Refining a minibinder against Helicobacter TsaE

The binder covers a surface formed by two helices and their neighbouring loops on Helicobacter TsaE, the ATPase subunit of the tRNA threonylcarbamoyltransferase complex. Nonpolar and aromatic side chains lie there among charged residues and exposed backbone.

Target sequence: MQRIYNSIQAKDNLGEIIEFINLLQQKNSYTKTPINIILLKGQVGMGKSHLVHEYCKHKGIMSSSPTFAFLHEYGNEIFHYDLYLKNDEYAMIRLYESLANKGLHFVEWGSQELYLQLQRMGFSCVLLEILPTHDTNMRAYNFLV

Starting binder, 63 residues: GKIILSEEEKEKIREIVQDLKKAIENYPSDDPIRRGYIKAIIRIYRFLLDHGHIDLLEKLLEE

The predicted pose of the binder on its target:
């Protein structure tokens, strides 16, 4: 079961999306509990990595270029995962082990299935779906529960 | 050396995971006690994976 509880359209300035992510990390009226796991869903080229790097930039945290690495840690505060090539049981257990650590976690190639699995384990996560719009430079950012 | 589990032992493990999931519901998401319970479940899942109990692990992940 998915509900969209916020939808934001943006071109170059992701400030509104970043501030909503910050709001979700605190006690808020949109979710039952504070959220520290952001599952990024979107096709190739929808800007999943870009959003993570813009978030880091707003926080003054250094981030790195995309690599083949499964996990990047930025300033011991932000964890950035790419699940594109990793979906076996070992990879999933490693993901869970890392997600249980304190911090903000961005998981690229998230899915409704992963969202439900994390919810069943007691994690507090949101699914953020990035979709194209009529304008090729504008994307829709849908926060789902 | 892999550890073999009887069907009774597998059912006991399922019950423990269910009990831990119930305990998690008593704590808000930012509570370190909740993280501790989640980590305990993950250690059980890691044990199952390491010892070849993939069918049970997959079933628990769906629950």
């Amino acid at each position: 079961m998915q509900r969209i509880y916020n939808s934001i359209q943006a071109k170059d300035n992701l400030g509104e999306i970043i501030e909503f992510i910050n709001l979700l990390q605190q006690k808020n009226s949109y979710t039952k509990t504070p959220i520290n796991i952001i599952l990024l869903k979107g096709q190739v080229g929808m800007g999943k990595s870009h959003l993570v790097h813009e978030y880091c930039k707003h926080k003054g945290i250094m981030s790195s270029s995309p690599t083949f690495a499964f996990l990047h840690e930025y300033g011991n505060e932000i964890f950035h995962y790419d699940l594109y090539l990793k979906n076996d049981e070992y990879a999933m257990i490693r993901l869970y082990e890392s997600l249980a650590n304190k911090g903000l976690h961005f998981v690229e190639w998230g899915s409704q299935e992963l969202y439900l699995q994390l919810q069943r384990m007691g994690f507090s996560c949101v699914l953020l779906e990035i979709l194209p719009t009529h304008d090729t430079n504008m994307r829709a950012y849908n926060f789902l529960v | 050396g892999k550890i073999i589990l009887s069907e009774e032992e597998k059912e006991k493990i399922r019950e423990i995971v269910q009990d831990l999931k119930k305990a998690i519901e008593n704590y808000p998401s930012d509570d370190p006690i909740r993280r501790g319970y989640i980590k305990a479940i993950i250690r059980i899942y890691r044990f199952l994976l390491d010892h070849g109990h993939i069918d049970l692990l997959e079933k628990l992940l769906e629950e």

At the start, the binder's second helix lies across target Ile93, Tyr96, Met121 and Phe123, while its third helix reaches target Glu89 and Arg120. Each round mutates the best design so far, the incumbent, and is judged against it. All structures and outcomes here are a model's predictions, not laboratory measurements.

Round 1 makes I42N in the second helix, and this binder is predicted to stick to the target less well than the incumbent. Binder Ile42 rests against target Tyr96, Glu97 and Met121. Asparagine keeps only Tyr96 of these and adds a hydrogen bond to the backbone of target Ile93. The new bond apparently does not repay the lost nonpolar packing.

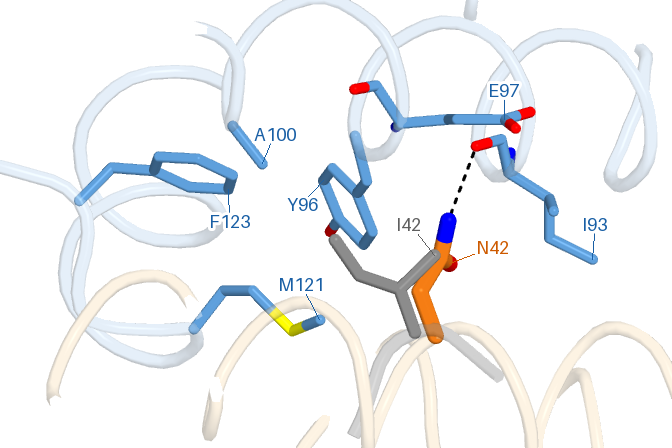
I42N, with the old side chain gray, the new one orange, and target residues including Ile93, Tyr96 and Met121 blue. Only one of the repeated predictions is pictured each time, with dashes for its possible hydrogen bonds; only those that persist from model to model count as bonds in the text.

Round 2 tries I38M+I42M, by the model's reckoning a weaker binder than the incumbent. Both second-helix methionines keep the isoleucines' partners, including target Gly122 and Phe123 for position 38, and binder Met42 also reaches Phe123. Lost contacts therefore cannot explain the result. One possibility is that flexible methionine costs more to hold still than branched isoleucine.

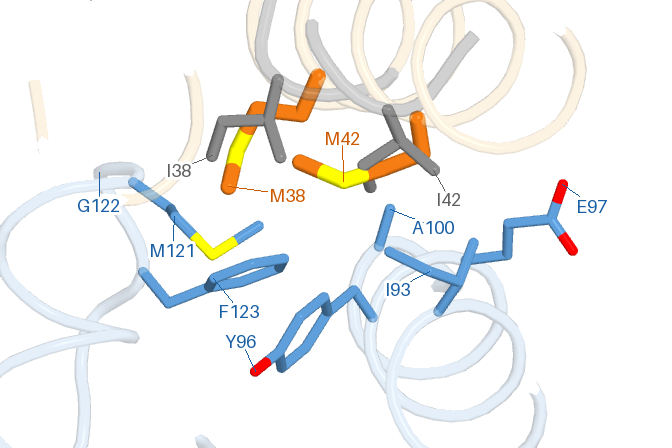
I38M+I42M beside target Tyr96, Met121, Gly122 and Phe123.

With I54V+E62K in round 3, binding is expected to increase relative to the incumbent. In the third helix, position 54 still only grazes target Glu89, and position 62 keeps its backbone hydrogen bond to target Arg120. Elsewhere, binder Asp50 gains a hydrogen bond to target Tyr90, and binder Leu49 loses target Ile93. These contacts offer no clear explanation, and neither mutation can be credited alone. Both are carried forward.

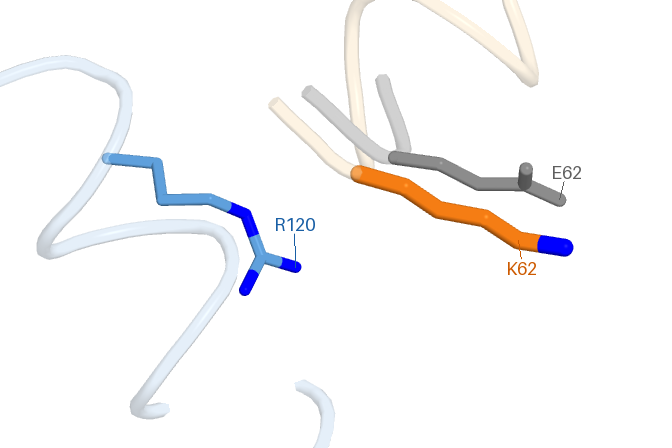
E62K beside target Arg120.

Round 4 sets R35Q+I38A against the new incumbent, and its predicted binding is far inferior. In the second helix, Arg35 lies against target Lys102, whereas glutamine finds no lasting partner. Alanine gives up the hold of Ile38 on target Gly122 and Phe123 and merely brushes Met121. The binder shifts, and its Lys21, Ser29 and Arg34 lose their hydrogen bonds to target backbone. One or both original side chains probably help seat the helix.

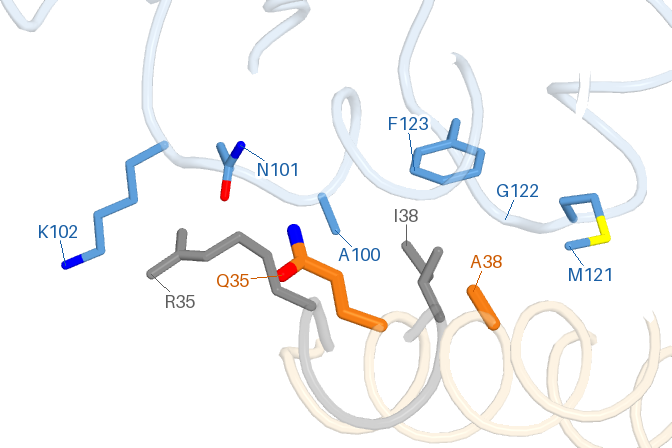
R35Q+I38A near target Lys102, Gly122 and Phe123.

In round 5, the binder bearing R34K+Y45F+L49V is predicted to hold the target less well than the incumbent. Along the second helix, Lys34 preserves arginine's bond to the backbone of target Gly122, Phe45 keeps target Met121 and adds Tyr96, and Val49 adds target Ile93 to leucine's partners. Nothing in these contacts accounts for the decline, and this round alone cannot assign it to a mutation.

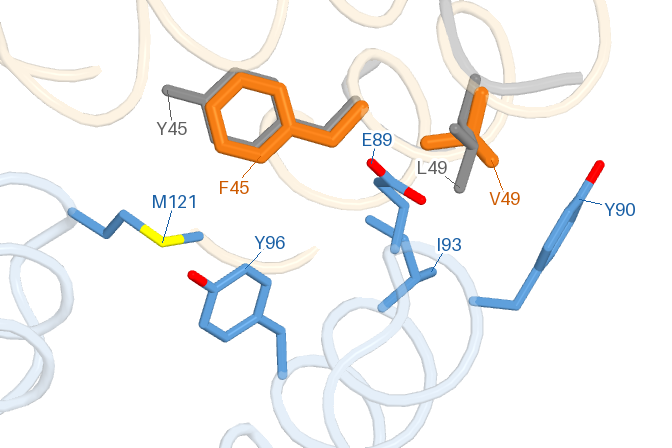
Y45F+L49V facing target Tyr90, Ile93, Tyr96 and Met121.

Round 6 introduces R35V+I42R+E63Y, which the model rates a far weaker binder than the incumbent. The variant cannot be placed reliably on the target, so its contacts are unknown. Of the binder residues replaced, Arg35 meets target Lys102 and the terminal Glu63 hardly reaches target Arg120. Putting a charge in the largely nonpolar seat of Ile42 is a plausible cause, though it is not tested separately.

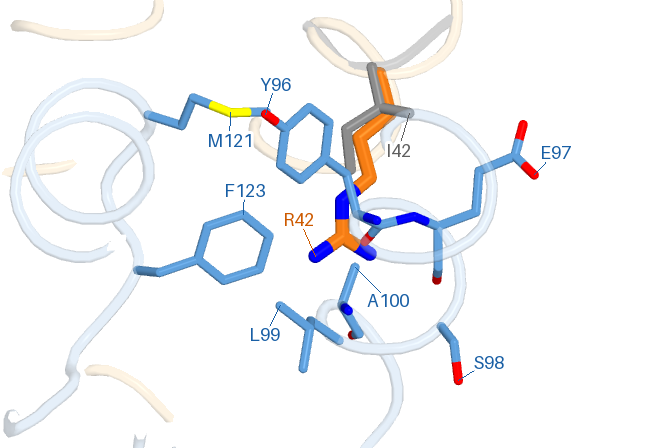
I42R, overlaid on the earlier design's pose, near target Tyr96, Glu97 and Met121.

With R35E+I42N+K62Q in round 7, binding is expected to fall far below the incumbent's. Again no trustworthy arrangement emerges. I42N was already unfavourable alone, and the variant also reverses the binder's charge beside target Lys102 and removes a charge near target Arg120. Glutamate might seem a natural partner for lysine, but any such attraction fails to rescue this combination.

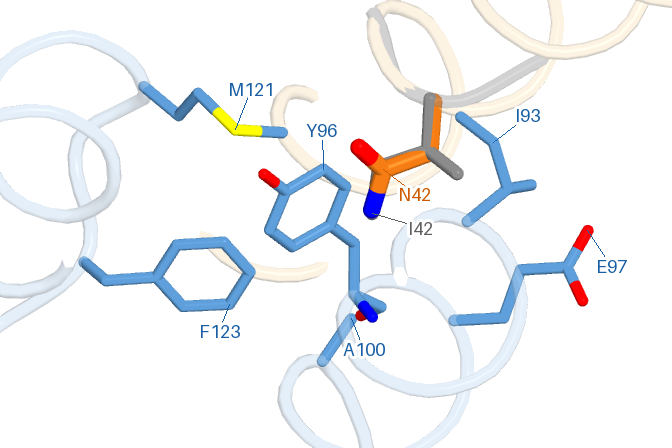
I42N, overlaid on the earlier design's pose, near target Ile93, Tyr96 and Met121.

Round 8 compares R34L+R46L+D50M with the incumbent, and its computed binding is far inferior. The model finds no convincing way to dock it. In the incumbent's second helix, Arg34 bonds to the backbone of target Gly122, Arg46 lies on target Ile93 and forms a salt bridge with Glu97, and Asp50 bonds to target Tyr90. Nonpolar replacements cannot supply those polar links, which probably explains the loss.

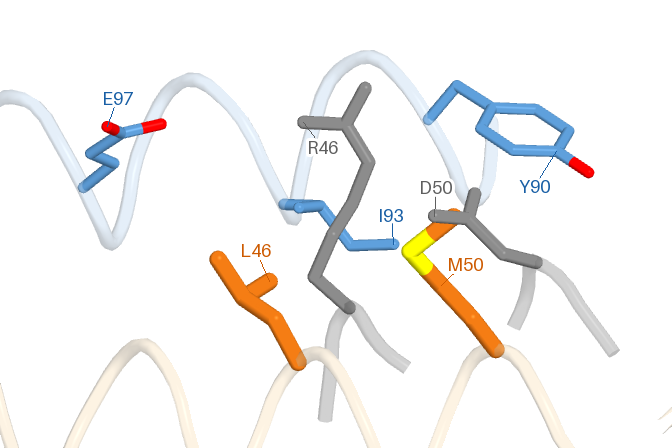
R46L+D50M opposite target Tyr90, Ile93 and Glu97.

In round 9, the binder bearing K21W is predicted to stick far worse than the incumbent. Lys21 reaches from the binder's first helix to hydrogen-bond with the backbone of target Arg120, while the tryptophan variant has no dependable placement. Because this mutation comes alone, the effect belongs to position 21. A slender, flexible hydrogen-bond donor seems to suit this spot better than a bulky ring.

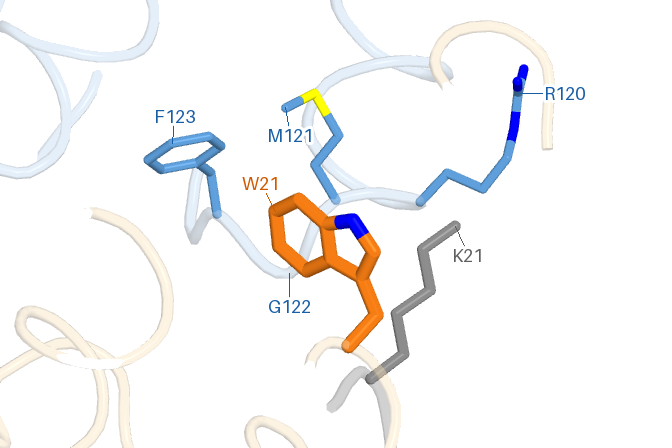
K21W beside target Arg120, Met121 and Gly122.

Round 10 makes V54Y in the third helix, giving a weaker binder than the incumbent by the model's estimate. Valine skims target Glu89, but tyrosine makes no consistent contact despite its size. Binder Asp50 also loses its bond to target Tyr90, which may outweigh the relief of binder Glu58 no longer lying near the like-charged Glu89. A larger side chain does not guarantee more interface.

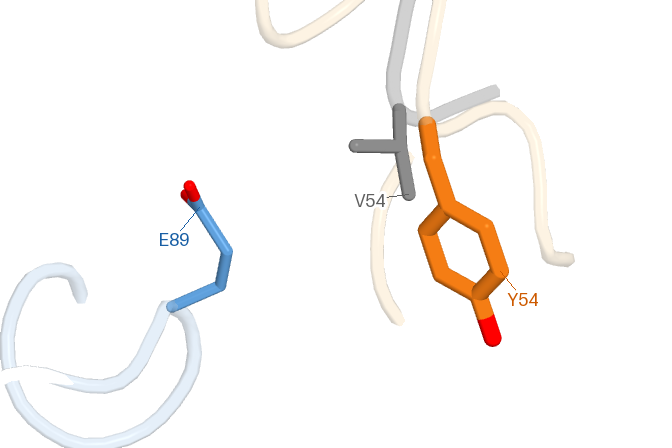
V54Y near target Glu89.

With R35Y+E63W in round 11, binding is expected to decrease relative to the incumbent. Binder Tyr35 trades arginine's packing against target Lys102 for glancing contact with target Asn36, Ala100, Phe123 and Ser124. The terminal tryptophan, like glutamate, scarcely meets target Arg120. Binder Lys21 and Asp50 also lose their hydrogen bonds, so the rings appear to disturb more than they contribute.

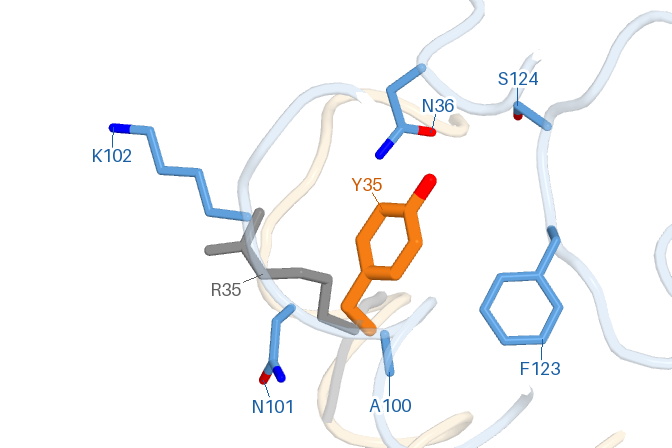
R35Y among target Asn36, Ala100, Lys102 and Phe123.

Round 12 sets S29N+I42S+E63A against the incumbent, and its modelled binding is far inferior. The complex is too uncertain for new contacts to be read. The mutations replace the binder's loop residue Ser29, which bonds to the backbone of target Pro34, along with Ile42 and the peripheral Glu63. Small, polar serine probably covers target Tyr96 and Met121 poorly, echoing round 1, although the other mutations may contribute.

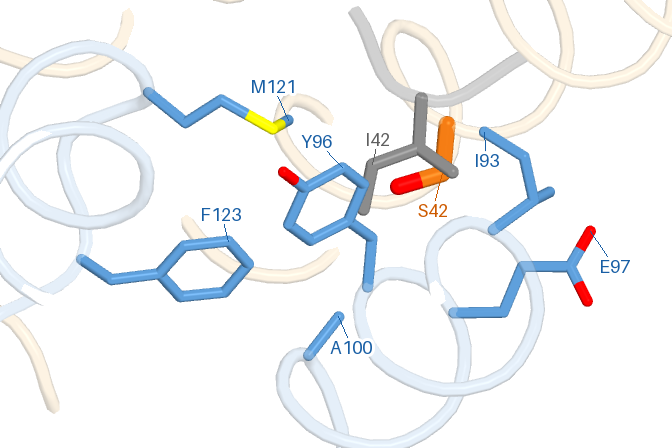
I42S facing target Tyr96, Glu97 and Met121.

In round 13, the binder bearing L49V is predicted to stick better than the incumbent. Valine keeps leucine's contacts with target Glu89 and Tyr90 and adds Ile93, while binder Val54 settles against Glu89. The shorter side chain may let the surfaces fit more closely. L49V is carried forward. Round 5 included it on the same background, so that setback points to R34K, Y45F or both.

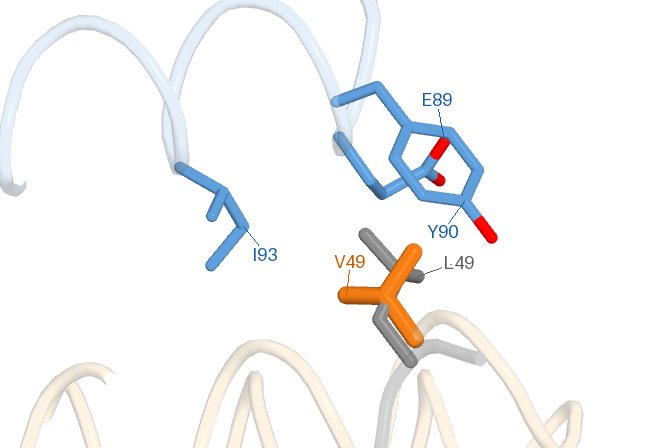
L49V beside target Glu89, Tyr90 and Ile93.

Round 14 tries K39R+D50E+E58K, by the model's reckoning a stronger binder than the incumbent. In the second helix, Arg39 keeps lysine's contact with target Ala100 and adds a hydrogen bond to Asn101, while Glu50 leans on target Tyr90 in place of aspartate's hydrogen bond. In the third helix, Lys58 only brushes target Glu89, but the negative charge that faced it is gone. Both the new bond and reduced repulsion could help. All three mutations are carried forward, their separate shares unknown.

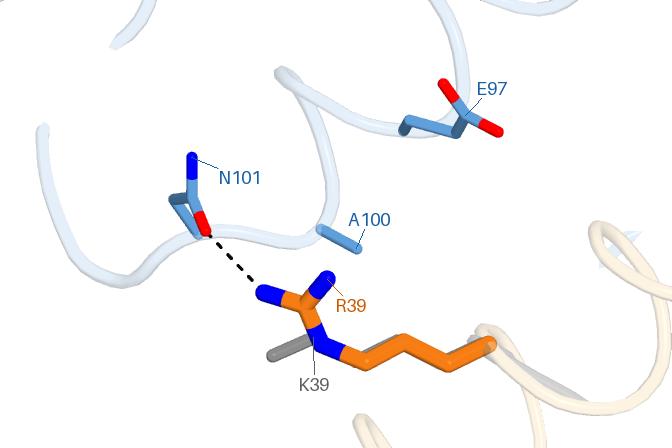
K39R near target Glu97, Ala100 and Asn101.

With K21H+R39Q in round 15, binding is expected to drop sharply relative to the incumbent. Binder His21 retains the bond to the backbone of target Arg120, but its packing moves from Arg120 to Met121. Binder Gln39 stays on target Ala100 and loses the bond to Asn101. These changes look modest for so large a decline. The removal of positive charge at both positions may also matter.

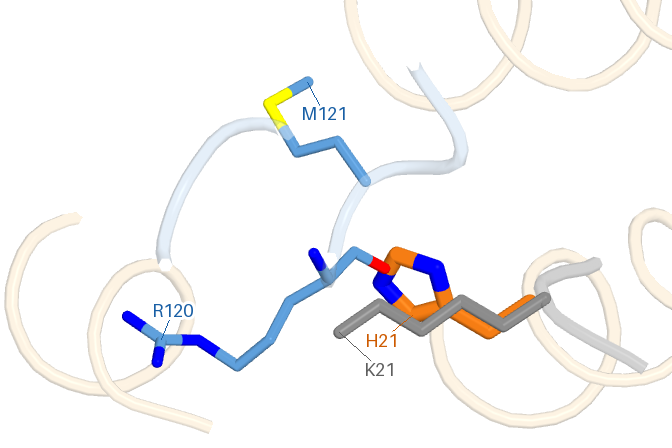
K21H beside target Arg120 and Met121.

Round 16 weighs R34N against the incumbent, and its predicted binding is inferior. Binder Arg34 hydrogen-bonds to the backbone of target Gly122, whereas asparagine, probably too short, finds no stable partner. Further along the second helix, Arg39 loses its bond to target Asn101 and Ile42 loses target Met121, suggesting that the arginine helps position its neighbours.

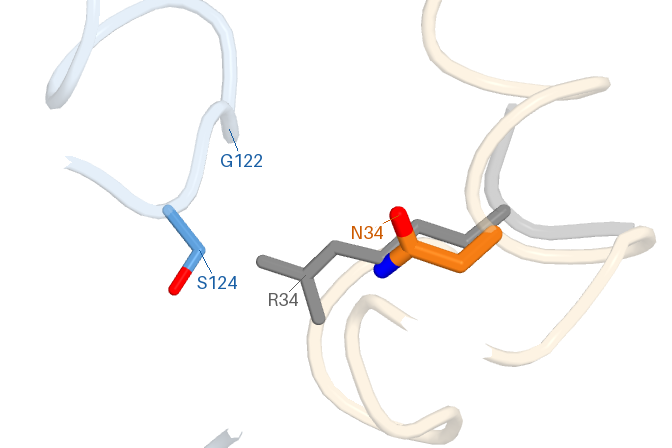
R34N near target Gly122 and Ser124.

The best design overall comes from round 14. It carries K39R+L49V+D50E+I54V+E58K+E62K and is predicted to bind far better than the starting design, with a confidently modelled interface.

Final sequence: GKIILSEEEKEKIREIVQDLKKAIENYPSDDPIRRGYIRAIIRIYRFLVEHGHVDLLKKLLKE

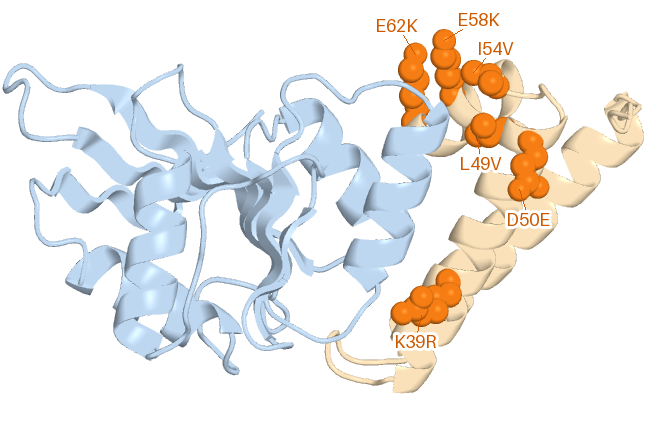
The final complex, with the target pale blue, the binder pale orange and side chains that differ from the start as orange spheres.

Against this target, the predictions favor a second helix with branched nonpolar side chains: Ile38 on target Gly122 and Phe123, Ile42 on target Tyr96 and Met121, and compact Val49 on target Tyr90 and Ile93. Binder Tyr45 and Leu61 extend this packing onto target Met121 and Tyr96 respectively, though neither is tested alone.

Around that core, they favor long, positively charged side chains. Single mutations support binder Lys21 and Arg34, which reach the target backbone at Arg120 and Gly122. Combined mutations give less direct support to binder Arg35 at target Lys102, Arg39 at target Asn101, Arg46 at target Glu97, and lysines at positions 58 and 62. The predictions discourage polar residues at binder position 42, paired methionines at 38 and 42, bulky rings at 21 or 54, a short side chain at 34, and wholesale replacement of the polar links with nonpolar ones.